Refining a helical minibinder against a Halogeometricum borinquense acetyltransferase

The starting design is a 79-residue minibinder that rests mainly on its first and third helices against its target, an acetyltransferase from Halogeometricum borinquense.

Target sequence: MSVRRARPGEYETLSRLQSFLAEPAPDLLAAADVVGTVFVSTAHRNRPVGYLLAVASDDGCHVAELVVHPEYRRTGRARDLLEALFDERPAESAVTVTVAAGNDAARSLYESVGFEESDCRPGYFDNDDAVVYRRTVE

Starting design: MLPEEVALNVLKKVARDTGVEITPEIEEKLMEVAKTKRGKKLVDKFLRKLRDYKENDPGNYPEKAKELLRELIRAVLEN

Co-folded model of the target and the binder:
Amino acid sequence: MSVRRARPGEYETLSRLQSFLAEPAPDLLAAADVVGTVFVSTAHRNRPVGYLLAVASDDGCHVAELVVHPEYRRTGRARDLLEALFDERPAESAVTVTVAAGNDAARSLYESVGFEESDCRPGYFDNDDAVVYRRTVE
Amino acid sequence: MLPEEVALNVLKKVARDTGVEITPEIEEKLMEVAKTKRGKKLVDKFLRKLRDYKENDPGNYPEKAKELLRELIRAVLEN
Repeated sequence: MSVRRARPGEYETLSRLQSFLAEPAPDLLAAADVVGTVFVSTAHRNRPVGYLLAVASDDGCHVAELVVHPEYRRTGRARDLLEALFDERPAESAVTVTVAAGNDAARSLYESVGFEESDCRPGYFDNDDAVVYRRTVE
Repeated sequence: MLPEEVALNVLKKVARDTGVEITPEIEEKLMEVAKTKRGKKLVDKFLRKLRDYKENDPGNYPEKAKELLRELIRAVLEN
């Protein structure tokens, strides 16, 4: 299938994908093998074209970064990455993600995969409020 | 720069891995600092050092990670 855990040696490829994020965290990605979990969405010859970076939280995990290369968007890859994360989580654990209130495309994606709005944080981003989405894994 | 909840979650992950206790008082202070630009820079530096130790001295990584976390907590509590 097109989703797997990231492999050693893929950092440069993931770093190029990270450049498509509005709020990248380069030091987090660089340390992801010791502080987080990274899934990748692959295309031809096992090449990563998107990734999800999650970090553990008190009652589950938090999606810190989710990106798909622009040329591979609208192909279901972001959904596949989220589903791979859900499949690895124990039942009843939570998954959270924080998104800019004005990012309609990301909010629509999260709602379509079962996230529900759980909190609002005014002024969290430089130019926008944040919405916290939460889903409990079944 | 890291969002503050990500920064806190990362620090708590390292604490669990190394056996460092984070009391509710320390957690509250870490969150307060993680909202600041200074605190976000401290966590970024911590992450860079973790990566460097893991790559260059993996046999001592657990002890070095523990000491780095204690230094960060101490710095946060002193300010």

Helix 1 lies along the target's strands, with V6 against target A64, E5 salt-bridged to target R121 and E4 against target Y124 in a loop. Helix 3 covers a helical stretch, where L47 sits among target D27, L28, A31 and V35. All structures and outcomes here are computed rather than measured, each change in binding reflecting how a structure prediction model rates the interface. Every trial makes swaps in the best binder so far, called the template.

1. Together, E4Y, R16N, D44P and L47V are predicted to weaken binding. Of the four target residues that L47 touches, the shorter valine keeps only D27, and K12 trades its salt bridge with target D58 for one with D59. Lost nonpolar packing is a likely cause, though proline may also strain helix 3.

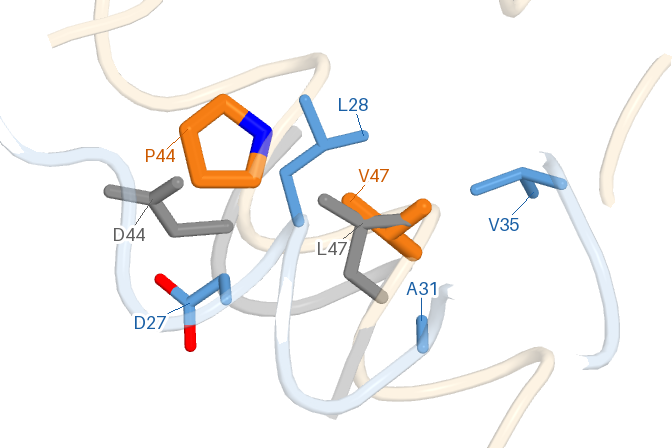
L47V and D44P near target D27, L28, A31 and V35, with old side chains gray, new ones orange and target residues blue. Only one of the repeated predictions is pictured each time, with dashes for its possible hydrogen bonds; some don't hold up in repeat predictions, and the text doesn't count them.

2. D44N with K54F is predicted to improve binding. N44 still lies against target D27 but no longer sets one negative charge beside another. F54 offers target V34 a nonpolar ring in place of lysine, and V6 gains contact with target L28. Either swap could account for the gain, and both enter the template.

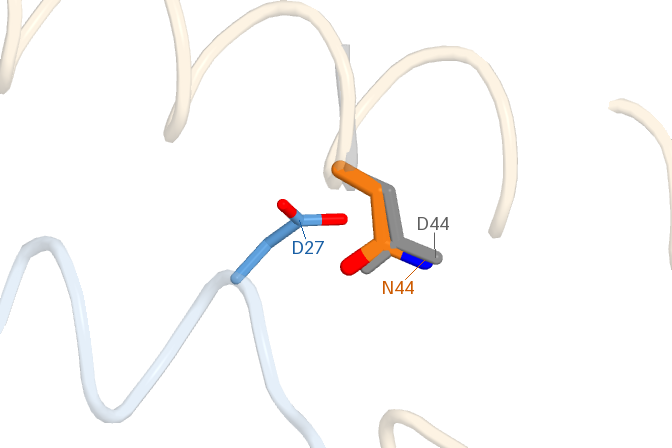
D44N beside target D27.

3. With E4R and Y61I, predicted binding is greatly reduced. R4 rests on target Y124 as the glutamate does, while I61 in helix 4 only grazes target V34. Thinner cover over that valine may matter, as may a positive charge in the neighborhood of target R121.

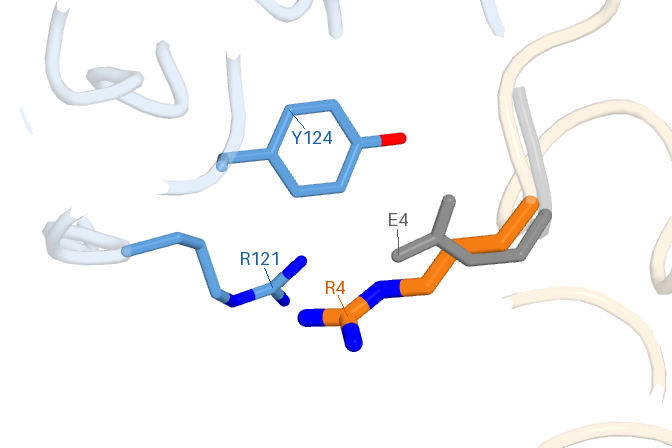
E4R with target R121 and Y124.

4. The pair E4I and K12R comes out far behind in the prediction. I4 keeps the contact with target Y124, but R12 loses the lysine's salt bridge to target D58, and L47 leaves target V35. Since R16 forms a replacement bridge, the contacts do not readily explain so large a drop.

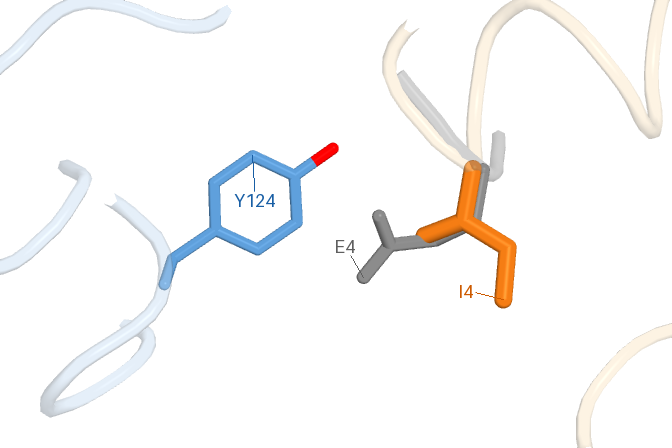
E4I beside target Y124.

5. E4N and L47P are predicted to impair binding severely. Although N4 hydrogen-bonds to target Y124, P47 scarcely reaches target A31 and V35. The binder shifts, separating L2 from target L28. Proline lacks the backbone hydrogen that a helix needs, so it may distort helix 3 as well as remove the leucine's packing.

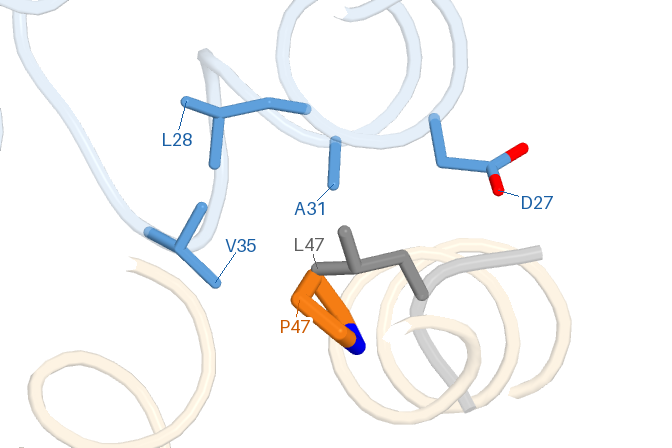
L47P with target D27, L28, A31 and V35.

6. Predicted binding is reduced by L2Y, E5D, V10A and L50A. Y2 adds contact with target A25, but the other swaps shorten side chains. D5 keeps only the salt bridge to target R121, A10 no longer reaches target V55, and position 50 stays marginal. V6 also leaves target L28 and A64, suggesting a looser fit along helix 1.

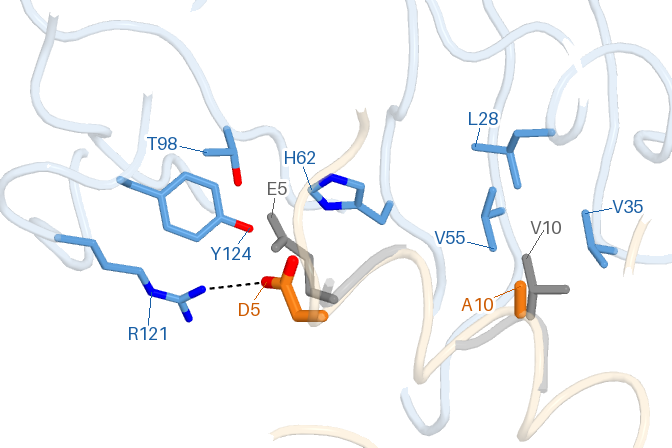
E5D and V10A with target L28, V35, V55, H62, T98, R121 and Y124.

7. M1S with N9L is predicted to be advantageous. S1 preserves the hydrogen bond to target P24, which joins two backbones and needs no particular side chain. Whereas N9 touches only target S57, L9 spans V55, S57 and H62, and R16 gains a bridge to target D58. The leucine's broader packing is a plausible reason, though it is not tested alone. Both swaps carry forward.

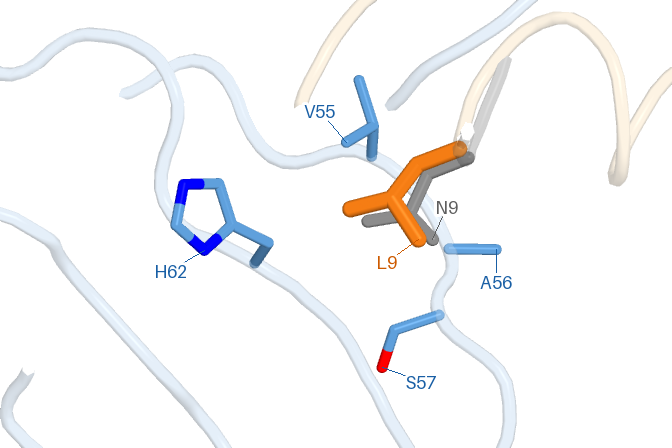
N9L with target V55, A56, S57 and H62.

8. After E5D and L30F, predicted binding is essentially unchanged, and the template stays. D5 retains the bridge to target R121 and exchanges hydrogen bonds with target H62 and T98 for one with Y124. Position 30, in helix 2, makes no lasting target contact either way. V6 loses its packing without evident cost, so this end of helix 1 seems able to rearrange.

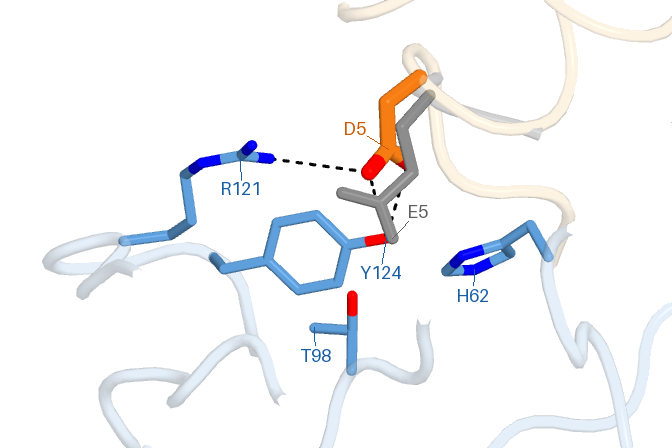
E5D with target H62, T98, R121 and Y124.

9. The set L2K, E4N, K12R and K13R is predicted to be highly damaging. The variant cannot be placed reliably on the target, so its contacts are unknown. In the template, L2 lies on target A25 and L28, a nonpolar surface that probably suits lysine poorly, but any of the swaps could contribute.

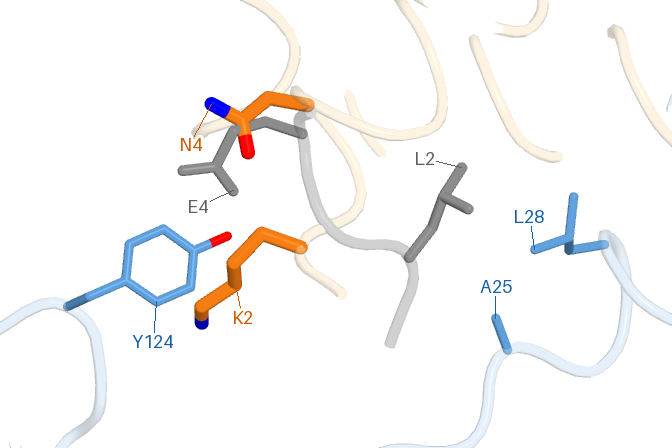
L2K and E4N, overlaid on the template's pose, with target A25, L28 and Y124.

10. Combining L2P, E5D, V6A and V10M is predicted to weaken binding sharply. M10 reaches more of the target, adding L28, A31 and A32. However, P2 moves to target T98, Y124 and F125, S1 loses its backbone bond to target P24, and D5 lacks the bridge to target R121. The extra packing apparently cannot offset the rearranged N-terminus.

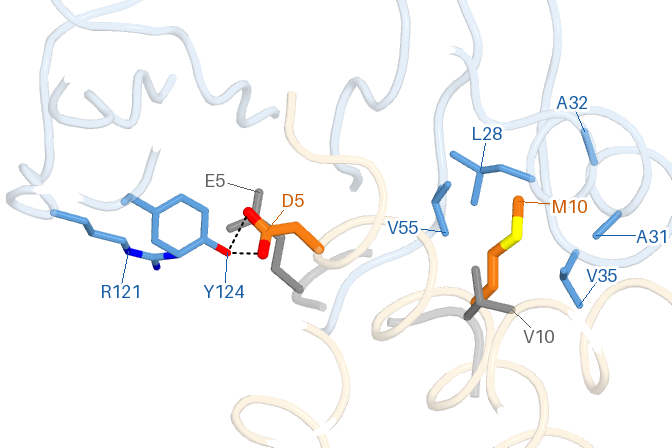
V10M and E5D with target L28, A31, A32, V35, V55, R121 and Y124.

11. K13Q, T18V, R51K and E55D together come out ahead in the prediction. K51 keeps the arginine's contacts with target A30 and A31 and adds a salt bridge to D33. That bridge may outweigh two apparent costs: D55 brings a like charge near the same aspartate, and Q13 gives up target V35. V18 makes no consistent target contact. All four swaps join the template.

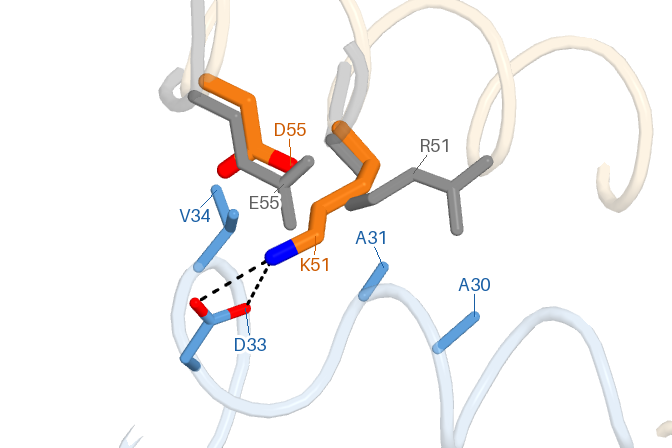
R51K and E55D with target A30, A31, D33 and V34.

12. V10A, N44Q, R48H and Y61F are predicted to impair binding. A10 again falls short of target V55, and H48 loses the arginine's salt bridge to target D27. Q44 and F61 keep their predecessors' contacts, which makes positions 10 and 48 the likelier sources of the loss.

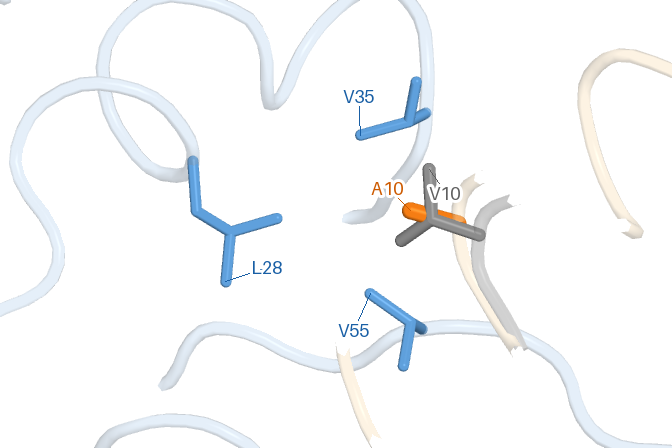
V10A with target L28, V35 and V55.

13. With L9Y and L47W, predicted binding is strongly reduced. Y9 moves off target V55 and H62 toward A56 and D58, while W47 loses target A31. Hydrogen bonds from S1 to target P24 and from E5 to target H62 and T98 also disappear. One or both rings may be too bulky for spaces that leucine fits.

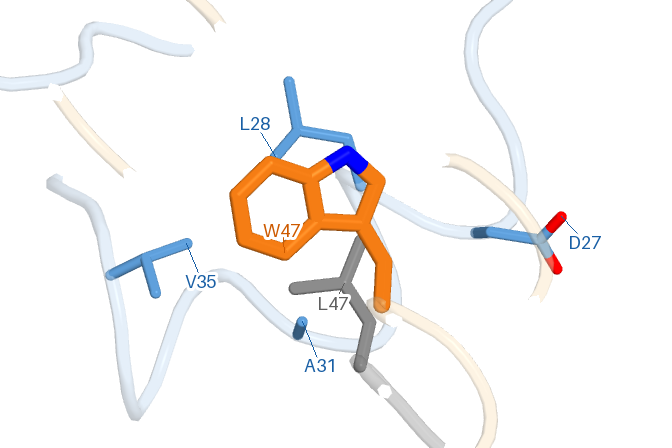
L47W with target D27, L28, A31 and V35.

14. The variant carrying E4Q, V6I, K51N and F54A comes out behind in the prediction. Q4 only brushes target Y124, and I6 trades target L28 and V55 for H62. On helix 3, neutral N51 loses the bridge to target D33, and A54 hardly reaches target V34. The cost may be spread over both helices.

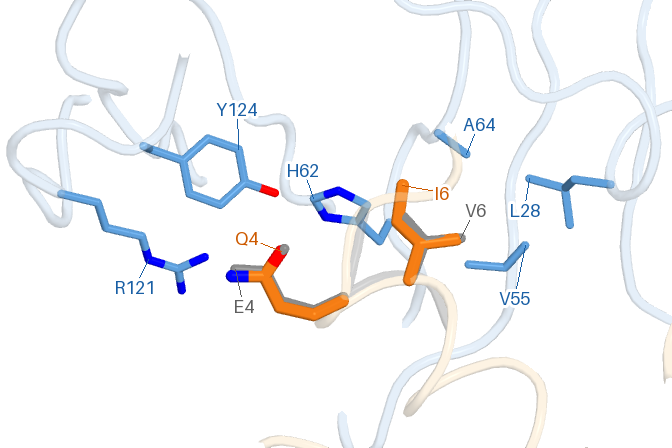
V6I and E4Q with target L28, V55, H62, A64, R121 and Y124.

15. V6L with L9T is predicted to weaken binding. Neither new side chain touches target V55, and the small, polar T9 keeps only target S57, as the original asparagine does. This supports the inference that position 9 benefits from a larger aliphatic group, although L6 may share the responsibility.

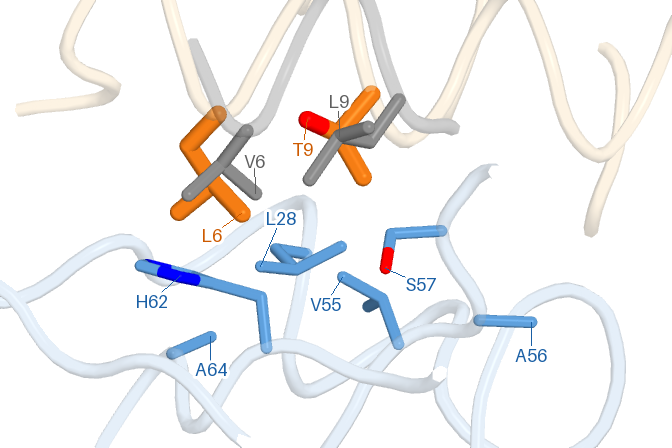
V6L and L9T with target L28, V55, A56, S57, H62 and A64.

16. L9I and Q13H are predicted to be tolerated, with no clear change, so the template is kept. I9 holds target S57 and H62 but loses V55, while H13 settles against target A56 and S57. Isoleucine may be an adequate stand-in for leucine, or the histidine may compensate for it and for the lost bridge from K12 to target D58.

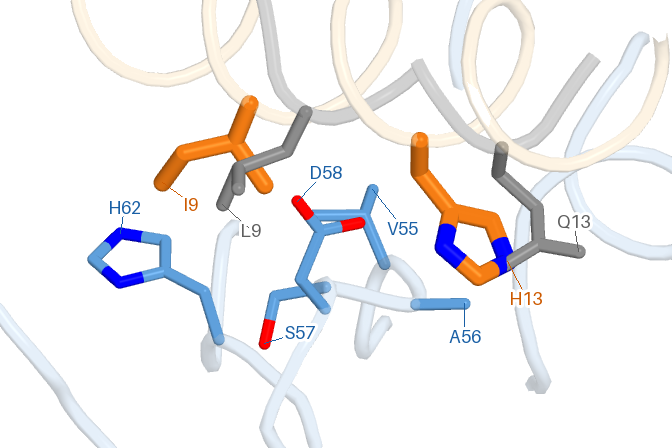
L9I and Q13H with target V55, A56, S57, D58 and H62.

17. L47D and K51M are predicted to be severely damaging. No dependable pose emerges, so any explanation rests on the template. There, D47 would put a negative charge against nonpolar target L28, A31 and V35 and beside acidic D27, while M51 could not form the salt bridge to target D33.

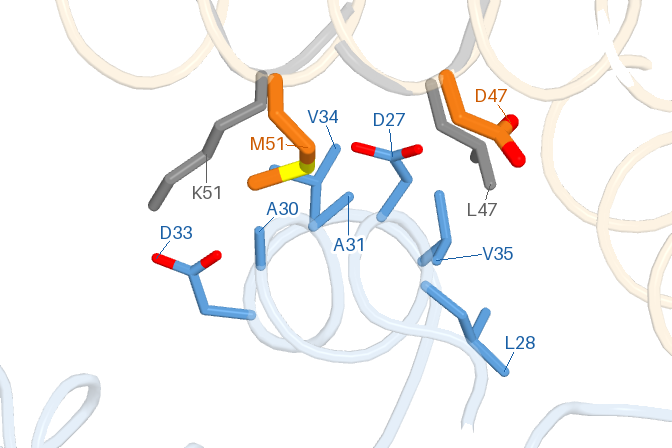
K51M and L47D, overlaid on the template's pose, with target D27, L28, A30, A31, D33, V34 and V35.

The best design is the template from trial 11, whose predicted binding is greatly improved over the start and whose interface is confidently modelled. It carries M1S, N9L, K13Q, T18V, D44N, R51K, K54F and E55D.

Final design: SLPEEVALLVLKQVARDVGVEITPEIEEKLMEVAKTKRGKKLVNKFLRKLKDYFDNDPGNYPEKAKELLRELIRAVLEN

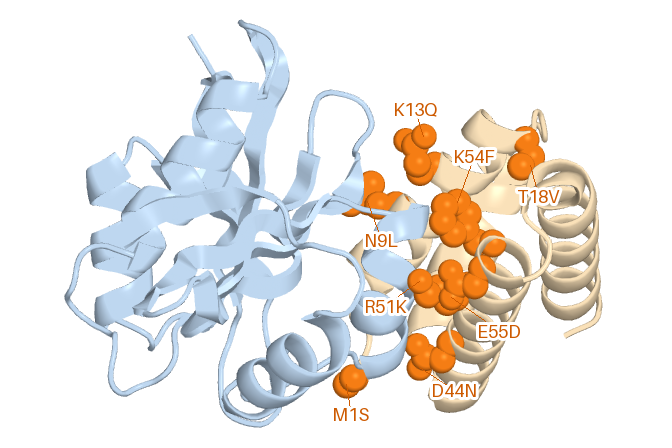
The final complex, with the target pale blue, the binder pale orange and side chains that differ from the start as orange spheres.

Against this target, the predictions favor a nonpolar center of medium-sized side chains. Binder L47 covers target L28, A31 and V35, while V6, V10 and an aliphatic residue at position 9 lie around target V55. Flanking them, L2 meets target A25 and L28, and aromatic rings at positions 54 and 61 cover target V34.

At the edges, the predictions favor complementary charge: binder R48 and a neutral N44 at target D27, K51 at target D33, K12 at target D58, and an acid at position 5 facing target R121. Binder E4 is best retained against target Y124, since every variant replacing it falls behind, for reasons the contacts leave unclear.

Because swaps always come in groups, these preferences remain inferences. With that caution, the predictions disfavor a shorter, charged, bulky or helix-breaking residue at binder position 47, threonine or tyrosine at 9, alanine at 10, and lysine or proline at 2.